Side-chain changes in a minibinder against 8-oxo-dGTP diphosphatase

A loop leucine, with lysines close by, was the landmark of this site on 8-oxo-dGTP diphosphatase from the PVC group of bacteria. Histidines and acidic residues made up much of the remaining surface. None of the binders described here was made or assayed, so all structures and binding effects are computed predictions.

Target sequence: MIRQFVSTCYIVDQEKFLLLFHLKHKKWVAPGGHVEANETPSEAARREVREETGLEIVFLHQENLWFEDWNAKSIERPFSCLLESVPAIGNEPAHQHIDFIFVAKPVGGTLTDGKWFTVNEMSELEVFPDTPKMAQTVARTVDFETPVQNI

Starting minibinder, 91 residues: QPVELANNPAFTQAVADALMRLAALGADADSPEADREFRGLQRRFGLTDSDLDDFRQITREFAKYRRENPGASDAEKRGWLVRNVKRYYWM

Predicted starting complex, target first:
Amino acid sequence: MIRQFVSTCYIVDQEKFLLLFHLKHKKWVAPGGHVEANETPSEAARREVREETGLEIVFLHQENLWFEDWNAKSIERPFSCLLESVPAIGNEPAHQHIDFIFVAKPVGGTLTDGKWFTVNEMSELEVFPDTPKMAQTVARTVDFETPVQNI
Amino acid sequence: QPVELANNPAFTQAVADALMRLAALGADADSPEADREFRGLQRRFGLTDSDLDDFRQITREFAKYRRENPGASDAEKRGWLVRNVKRYYWM
Repeated sequence: MIRQFVSTCYIVDQEKFLLLFHLKHKKWVAPGGHVEANETPSEAARREVREETGLEIVFLHQENLWFEDWNAKSIERPFSCLLESVPAIGNEPAHQHIDFIFVAKPVGGTLTDGKWFTVNEMSELEVFPDTPKMAQTVARTVDFETPVQNI
Repeated sequence: QPVELANNPAFTQAVADALMRLAALGADADSPEADREFRGLQRRFGLTDSDLDDFRQITREFAKYRRENPGASDAEKRGWLVRNVKRYYWM
């Protein structure tokens, strides 16, 4: 089974999460996409958010251990990593995502696509089962008043 | 090769251009005009018949978007198409 590296970003504003409708799967999903050559998972997350939603973000729930030297520096770490199963649809075979999941809040930009939902509202949506579970975990765990300090 | 198509600007722009042309003609997803556009894309990018069904579905969703957003500019419509074609082919 093929495995692909992806980044996903749960963007939170006023206890709501930004979701996009995926036309092929007919499900609401968090913004995200493949990690491309020469980018880190956090760079992919930020790029996909800008492309898909128009928003500028800051990542939340980061550790305060940062390293920088001539040959290496820390990158933003994922909030969570999942191995996800994506079912077959049409002629697309089933495959897996190695998903680097980030949590963020908006700090700029203009929303071009997507809708805001509370965790409770997700129970009325067509979603993959992990989406409301991860959103609930984020809501219970993340201190939205403590932004990333090491930009 | 779906990942490669999703990351190919020539492909995503060509699909967006085709669907903007169909919208300008008022042609629906099952029209002869749509079939000609989709088969042209099929030949150019080496696609399968299942990709034609994907284009029909995207065309129907674009028609829905246009009905729900009657004030959308051509730039906004094209942006929606590029984003949704890319998303359609990466996942």

In the starting model, that leucine, target L23, touched binder E61 from helix 4 and W80, N84 and Y88 from helix 5. Basic residues on helix 5 paired with target E51, E52 and D113, while helix 1 and the C-terminal loop made further contacts. Each mutant was built on and compared with the best design so far, called the reference.

1. For the Y88P mutant, predicted affinity declined sharply. In the reference, Y88 on binder helix 5 lay against target L23 and K24, but the mutant could not be placed reliably on the target. Proline lacks both the aromatic ring and a backbone amide hydrogen, so it probably cost packing and disturbed the helix. Y88 was retained.

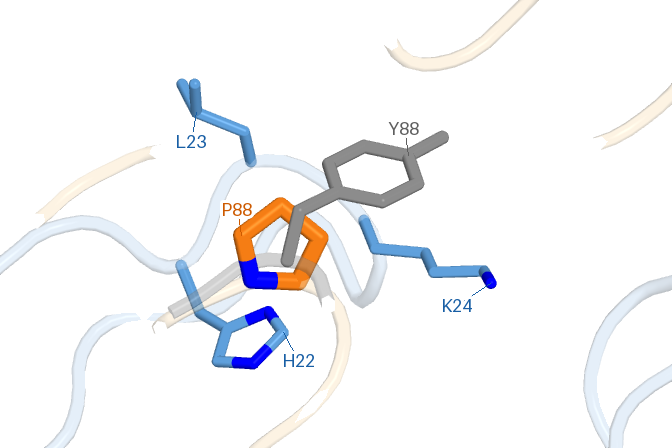
Y88P beside target H22, L23 and K24, with the old side chain gray, the new one orange and target residues blue. In every panel, a dashed line is a polar contact in that particular model; a bond that most other predictions lack is treated as absent in the text.

2. For this binder, Q57E was predicted to help binding. Q57 on helix 4 had only grazed target K26, whereas glutamate formed a salt bridge with it. The two side chains are nearly the same size, which pointed to the added charge as the cause. This mutant became the reference.

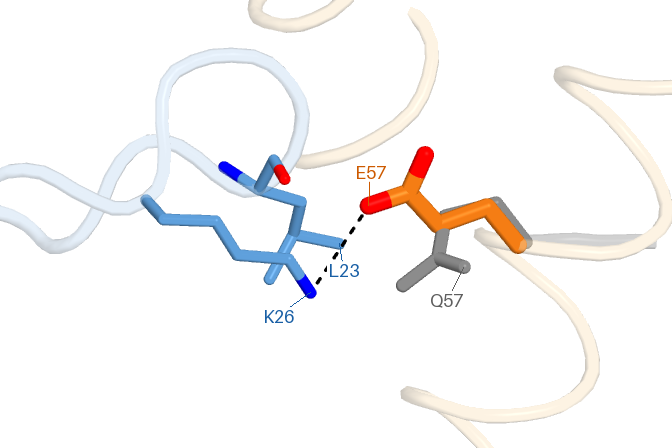
Q57E with target L23 and K26.

3. As a result of W90D, modelled affinity toward the target was gained. The tryptophan in the binder's terminal loop had covered target V6, G32, G33 and H34. Aspartate stayed against H34 and hydrogen-bonded to it, despite sitting near the like charge of target E48. Binder M91 also gained contact with target K24 and a backbone hydrogen bond to H95, and binder R87 settled against target E52. A small polar residue may have let the whole terminus seat better. D90 was carried forward.

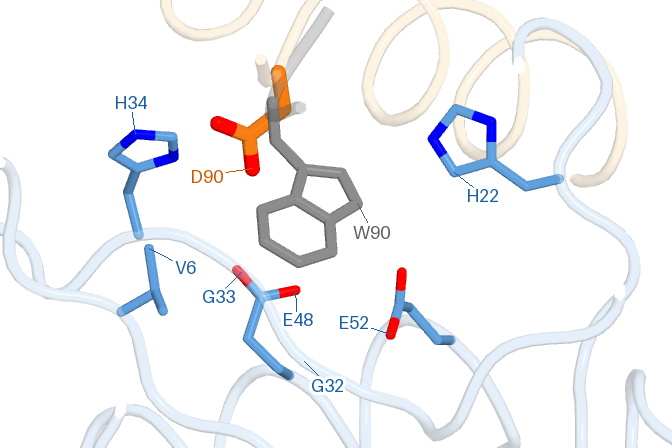
W90D among target V6, G32, G33, H34 and E48.

4. With Y88E, computed affinity fell steeply. Glutamate still touched target L23 and K24, hydrogen-bonded to their backbone and reached H22. New contacts appeared elsewhere too, including a salt bridge from binder D54 to target K24, although binder R87 lost its packing against target E52. These contacts did not readily explain so large a loss, but partly burying a charge in place of an aromatic ring may have been costly. The mutation was dropped.

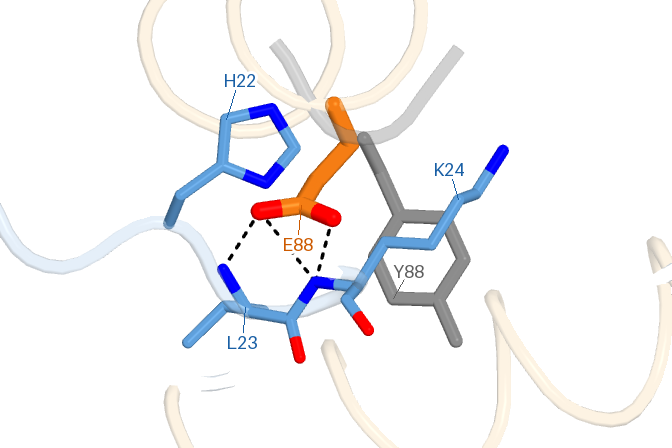
Y88E next to target H22, L23 and K24.

5. N7H helped binding in the prediction. N7 on binder helix 1 had scarcely reached target E36, while histidine rested against it and formed a hydrogen bond. The larger imidazole ring probably brought a donor within range of the carboxylate. H7 joined the reference.

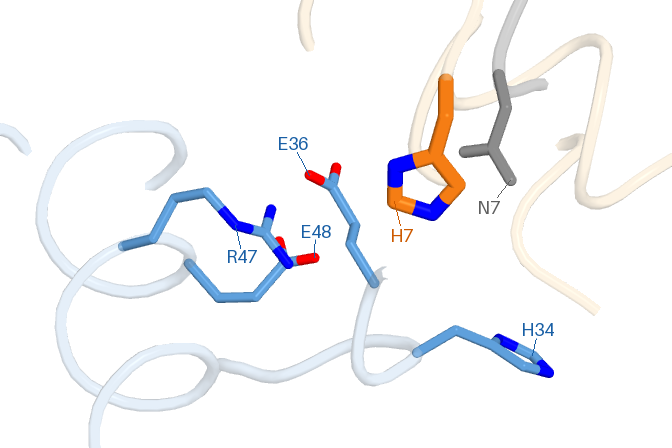
N7H near target H34, E36, R47 and E48.

6. As a result of Y88L, much predicted affinity was lost. Leucine kept the contact with target K24 but not with L23. Binder W80 also came away from L23, and binder E61 lost its salt bridge to target K26. Hydrophobicity alone thus seemed insufficient, and the failures of proline, glutamate and leucine together suggested a need for tyrosine's broad ring. The reference was unchanged.

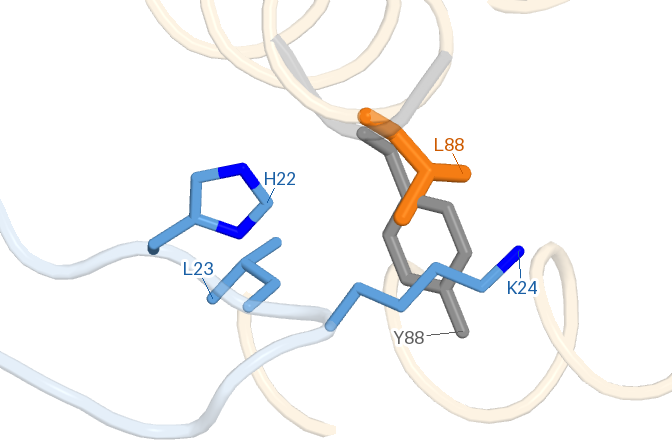
Y88L alongside target H22, L23 and K24.

7. For the E61M mutant, modelled affinity declined. E61 on binder helix 4 had combined contact with target L23 and a salt bridge to K26. Methionine kept L23 and added target F21 but gave up the bridge, while binder E57 packed against K26. The new packing from a slim, flexible chain apparently did not repay the lost charge pair, and methionine was not adopted.

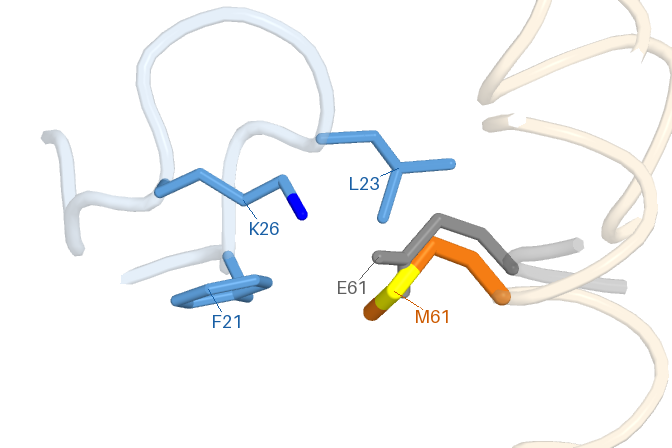
E61M facing target F21, L23 and K26.

8. For this binder, P2N was predicted to be roughly binding-neutral. P2, at the start of helix 1, had leaned on target E92. Asparagine preserved that contact and added side-chain and backbone hydrogen bonds to it. Such bonds may merely have replaced bonds to water, so an added contact need not be a gain. The reference kept P2.

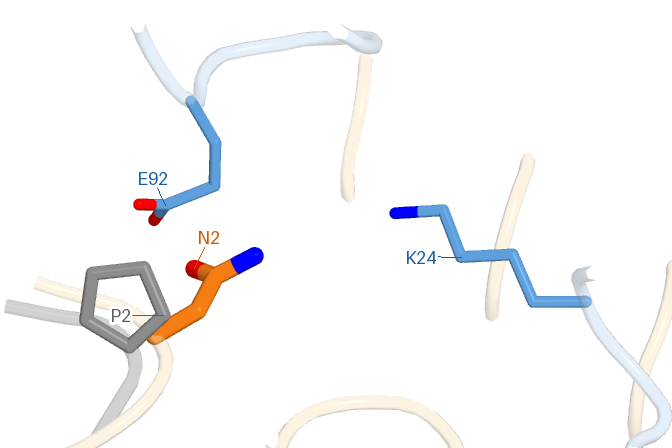
P2N with target K24 and E92.

9. D90P brought a large loss of computed affinity. Binder D90 had lain against target G33 and H34, hydrogen-bonding to both the side chain and backbone of H34. With proline, no dependable bound arrangement emerged. Its ring cannot form those bonds and may also have restricted the terminal loop. Aspartate stayed.

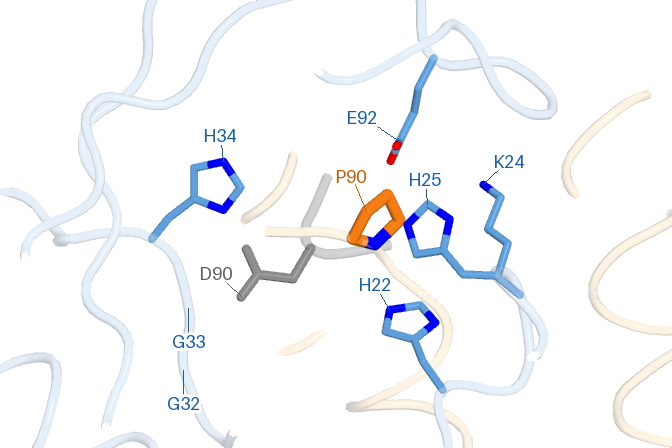
D90P amid target H22, K24, H25, G33 and H34.

10. For the P2H mutant, predicted affinity held about steady. Histidine touched target E92, as proline had, and added a hydrogen bond to it. As with asparagine, a polar link from binder position 2 seemed to be worth little, and the mutation was not kept.

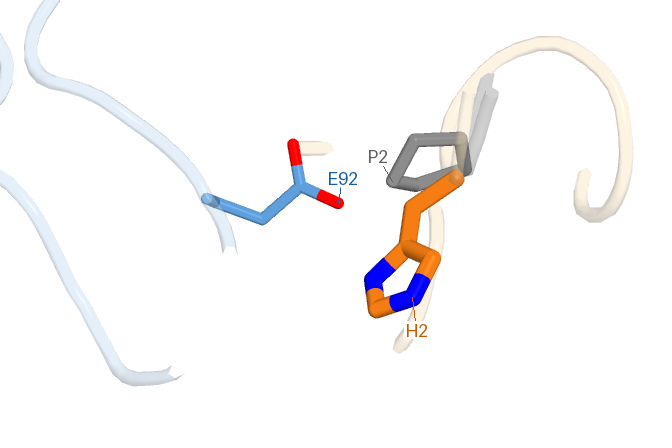
P2H beside target E92.

11. The reversion E57Q hindered modelled binding. Binder E57 gave up its salt bridge to target K26, and glutamine instead hydrogen-bonded to the backbone of target L23. This mirrored mutant 2 in a newer background and supported the inference that charge mattered here. E57 remained.

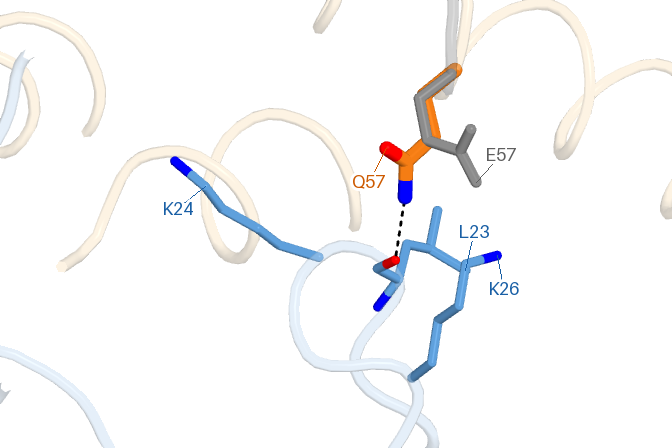
E57Q near target L23, K24 and K26.

12. As a result of D90L, a great deal of predicted affinity was lost. Leucine held only a backbone hydrogen bond to target H34, without aspartate's side-chain bonding or packing. Binder M91 moved onto target G32 and G33, while binder P2, V3 and H7 lost interactions with target E92, H34 and E36, respectively. The polar hold of D90 may therefore have helped position helix 1 as well as the loop. The reference stood.

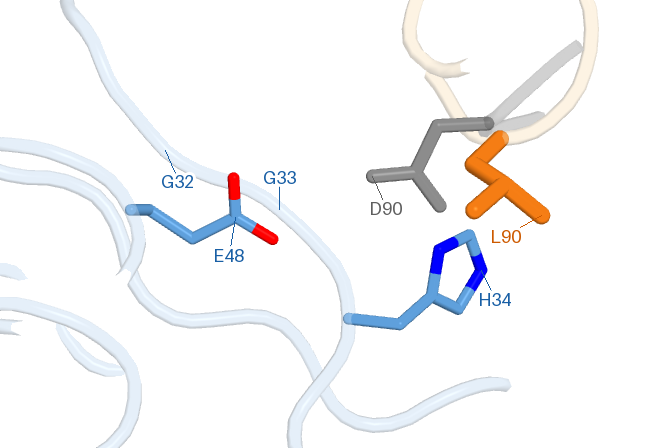
D90L with target G32, G33, H34 and E48.

13. With R83K, computed affinity declined. Like the arginine on binder helix 5, lysine touched target E52 and formed a salt bridge with D113. Nearby, binder K86 gained a bridge to target E36, and binder R87 lost its packing against target H22. The direct contacts did not explain the decline, though arginine's shape may have held its neighbours in better register. R83 was retained.

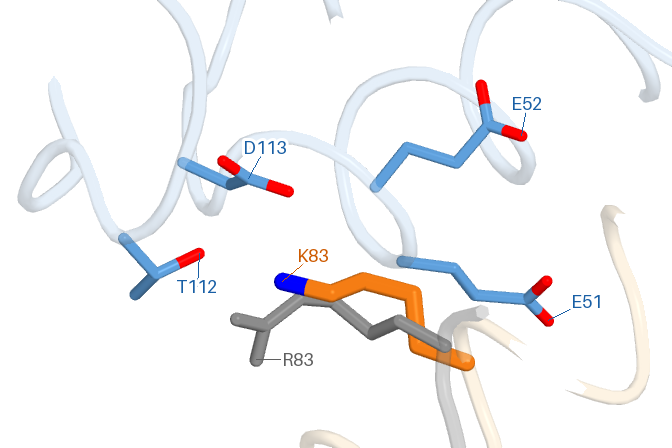
R83K among target E51, E52, T112 and D113.

14. For this binder, H7D was expected to hinder binding. Aspartate still touched target E36, but histidine's hydrogen bond gave way to a close approach of negative charges. Together with mutant 5, this suggested that position 7 needed a donor long enough to reach E36. Histidine was kept.

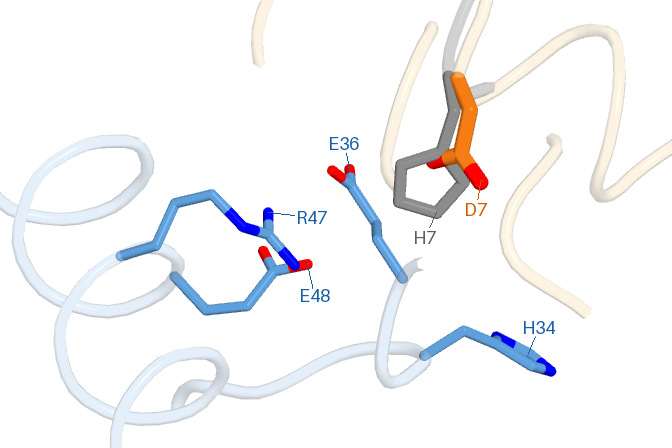
H7D next to target H34, E36, R47 and E48.

15. M91K cost a large amount of modelled affinity. The binder's last residue had nestled against target K24 and H25, with backbone hydrogen bonds to H95 and H97. Lysine lost these interactions, instead touching H95 and forming a salt bridge with target E92, and binder V3 left target H34. The charge seemed to draw the terminus out of a seat suited to a nonpolar chain. M91 stayed.

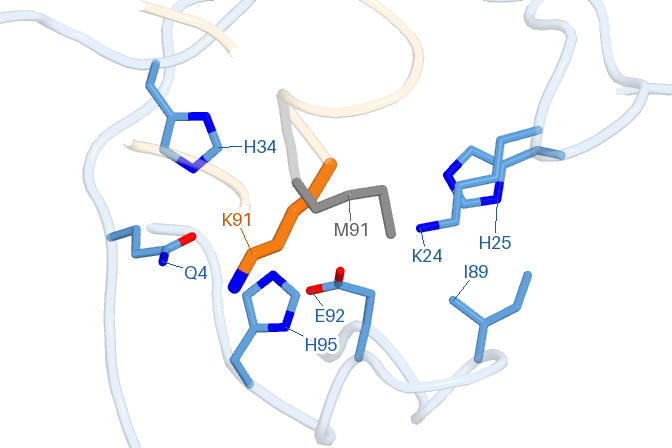
M91K amid target K24, H25, I89, E92 and H95.

16. For the E61F mutant, predicted affinity improved. Phenylalanine surrendered the salt bridge to target K26, as methionine had, but it lay against K26 as well as F21 and L23. A broad, rigid ring probably covered enough of this patch to outweigh the lost bridge, with binder E57 still supplying a charge partner for the lysine. F61 entered the reference.

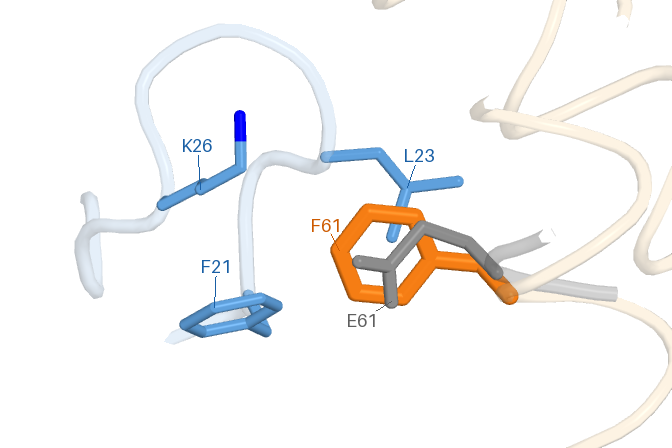
E61F facing target F21, L23 and K26.

17. Together, Q1S/P2D helped computed binding. Binder residue 1 only brushed target E92, both before and after. D2 kept proline's contact with E92 and added a backbone hydrogen bond, although it brought like charges together. Farther away, binder T48 and D51 gained hydrogen bonds to target N91. Neither mutation could be credited alone, and both were carried forward.

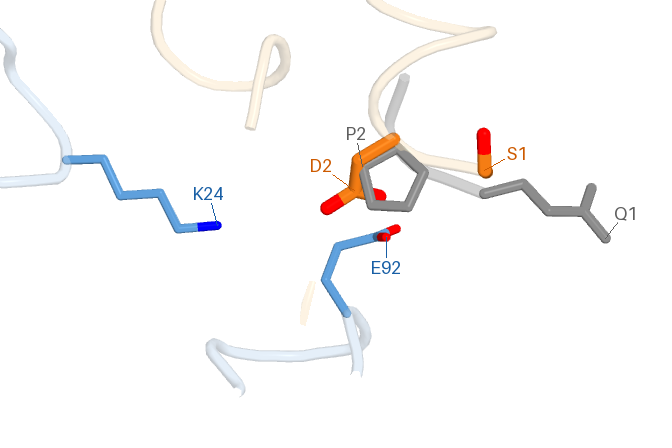
Q1S/P2D with target K24 and E92.

18. As a result of D2H, predicted affinity was neither clearly gained nor lost. Histidine replaced the backbone hydrogen bond to target E92 with a side-chain one and removed the like-charge pairing, while binder D51 lost its bond to target N91. These effects may have cancelled, and the preceding gain did not appear to require aspartate itself. D2 was left in place.

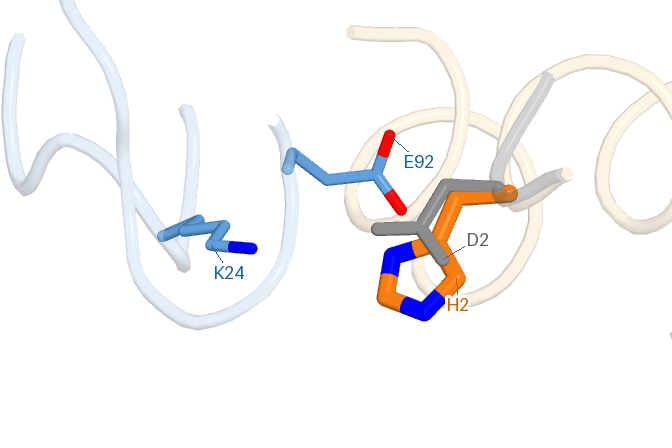
D2H beside target K24 and E92.

The best design overall was mutant 17, which carried Q1S/P2D/N7H/Q57E/E61F/W90D. Its interface was modelled with confidence, and it was predicted to bind far better than the starting design.

Final sequence: SDVELAHNPAFTQAVADALMRLAALGADADSPEADREFRGLQRRFGLTDSDLDDFREITRFFAKYRRENPGASDAEKRGWLVRNVKRYYDM

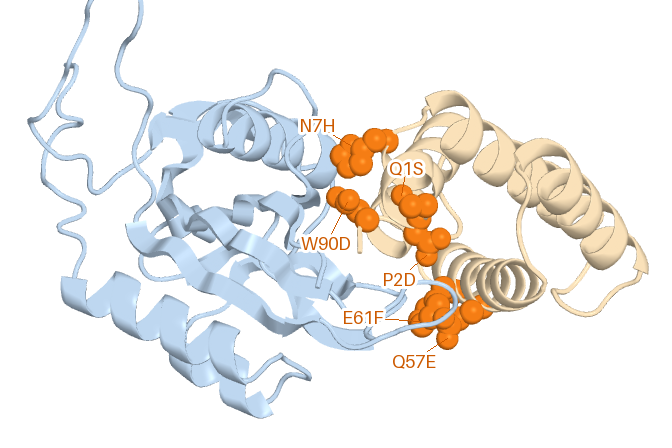
The whole final complex, with the target pale blue, the binder pale orange and the side chains that differ from the start as orange spheres.

Around target L23, the predictions favored aromatic rings: binder Y88 against L23 and K24, and binder F61 across F21, L23 and K26. They also favored glutamate at binder position 57 to pair with target K26, histidine at 7 to hydrogen-bond to target E36, and arginine over lysine at 83 beside target D113. In the binder's terminal loop, they preferred a small polar aspartate at 90 for target H34, followed by a nonpolar methionine at 91 against target K24 and H25. Binder W80, N84, K86 and R87 also lined the interface but were never varied, while position 2 tolerated several side chains.

The changes to avoid, by their large predicted cost, were proline or leucine at binder positions 88 and 90, glutamate at 88 and lysine at 91. More moderate penalties followed from neutralizing binder E57, placing an acid opposite target E36, or trading the salt bridge at position 61 for methionine instead of an aromatic ring.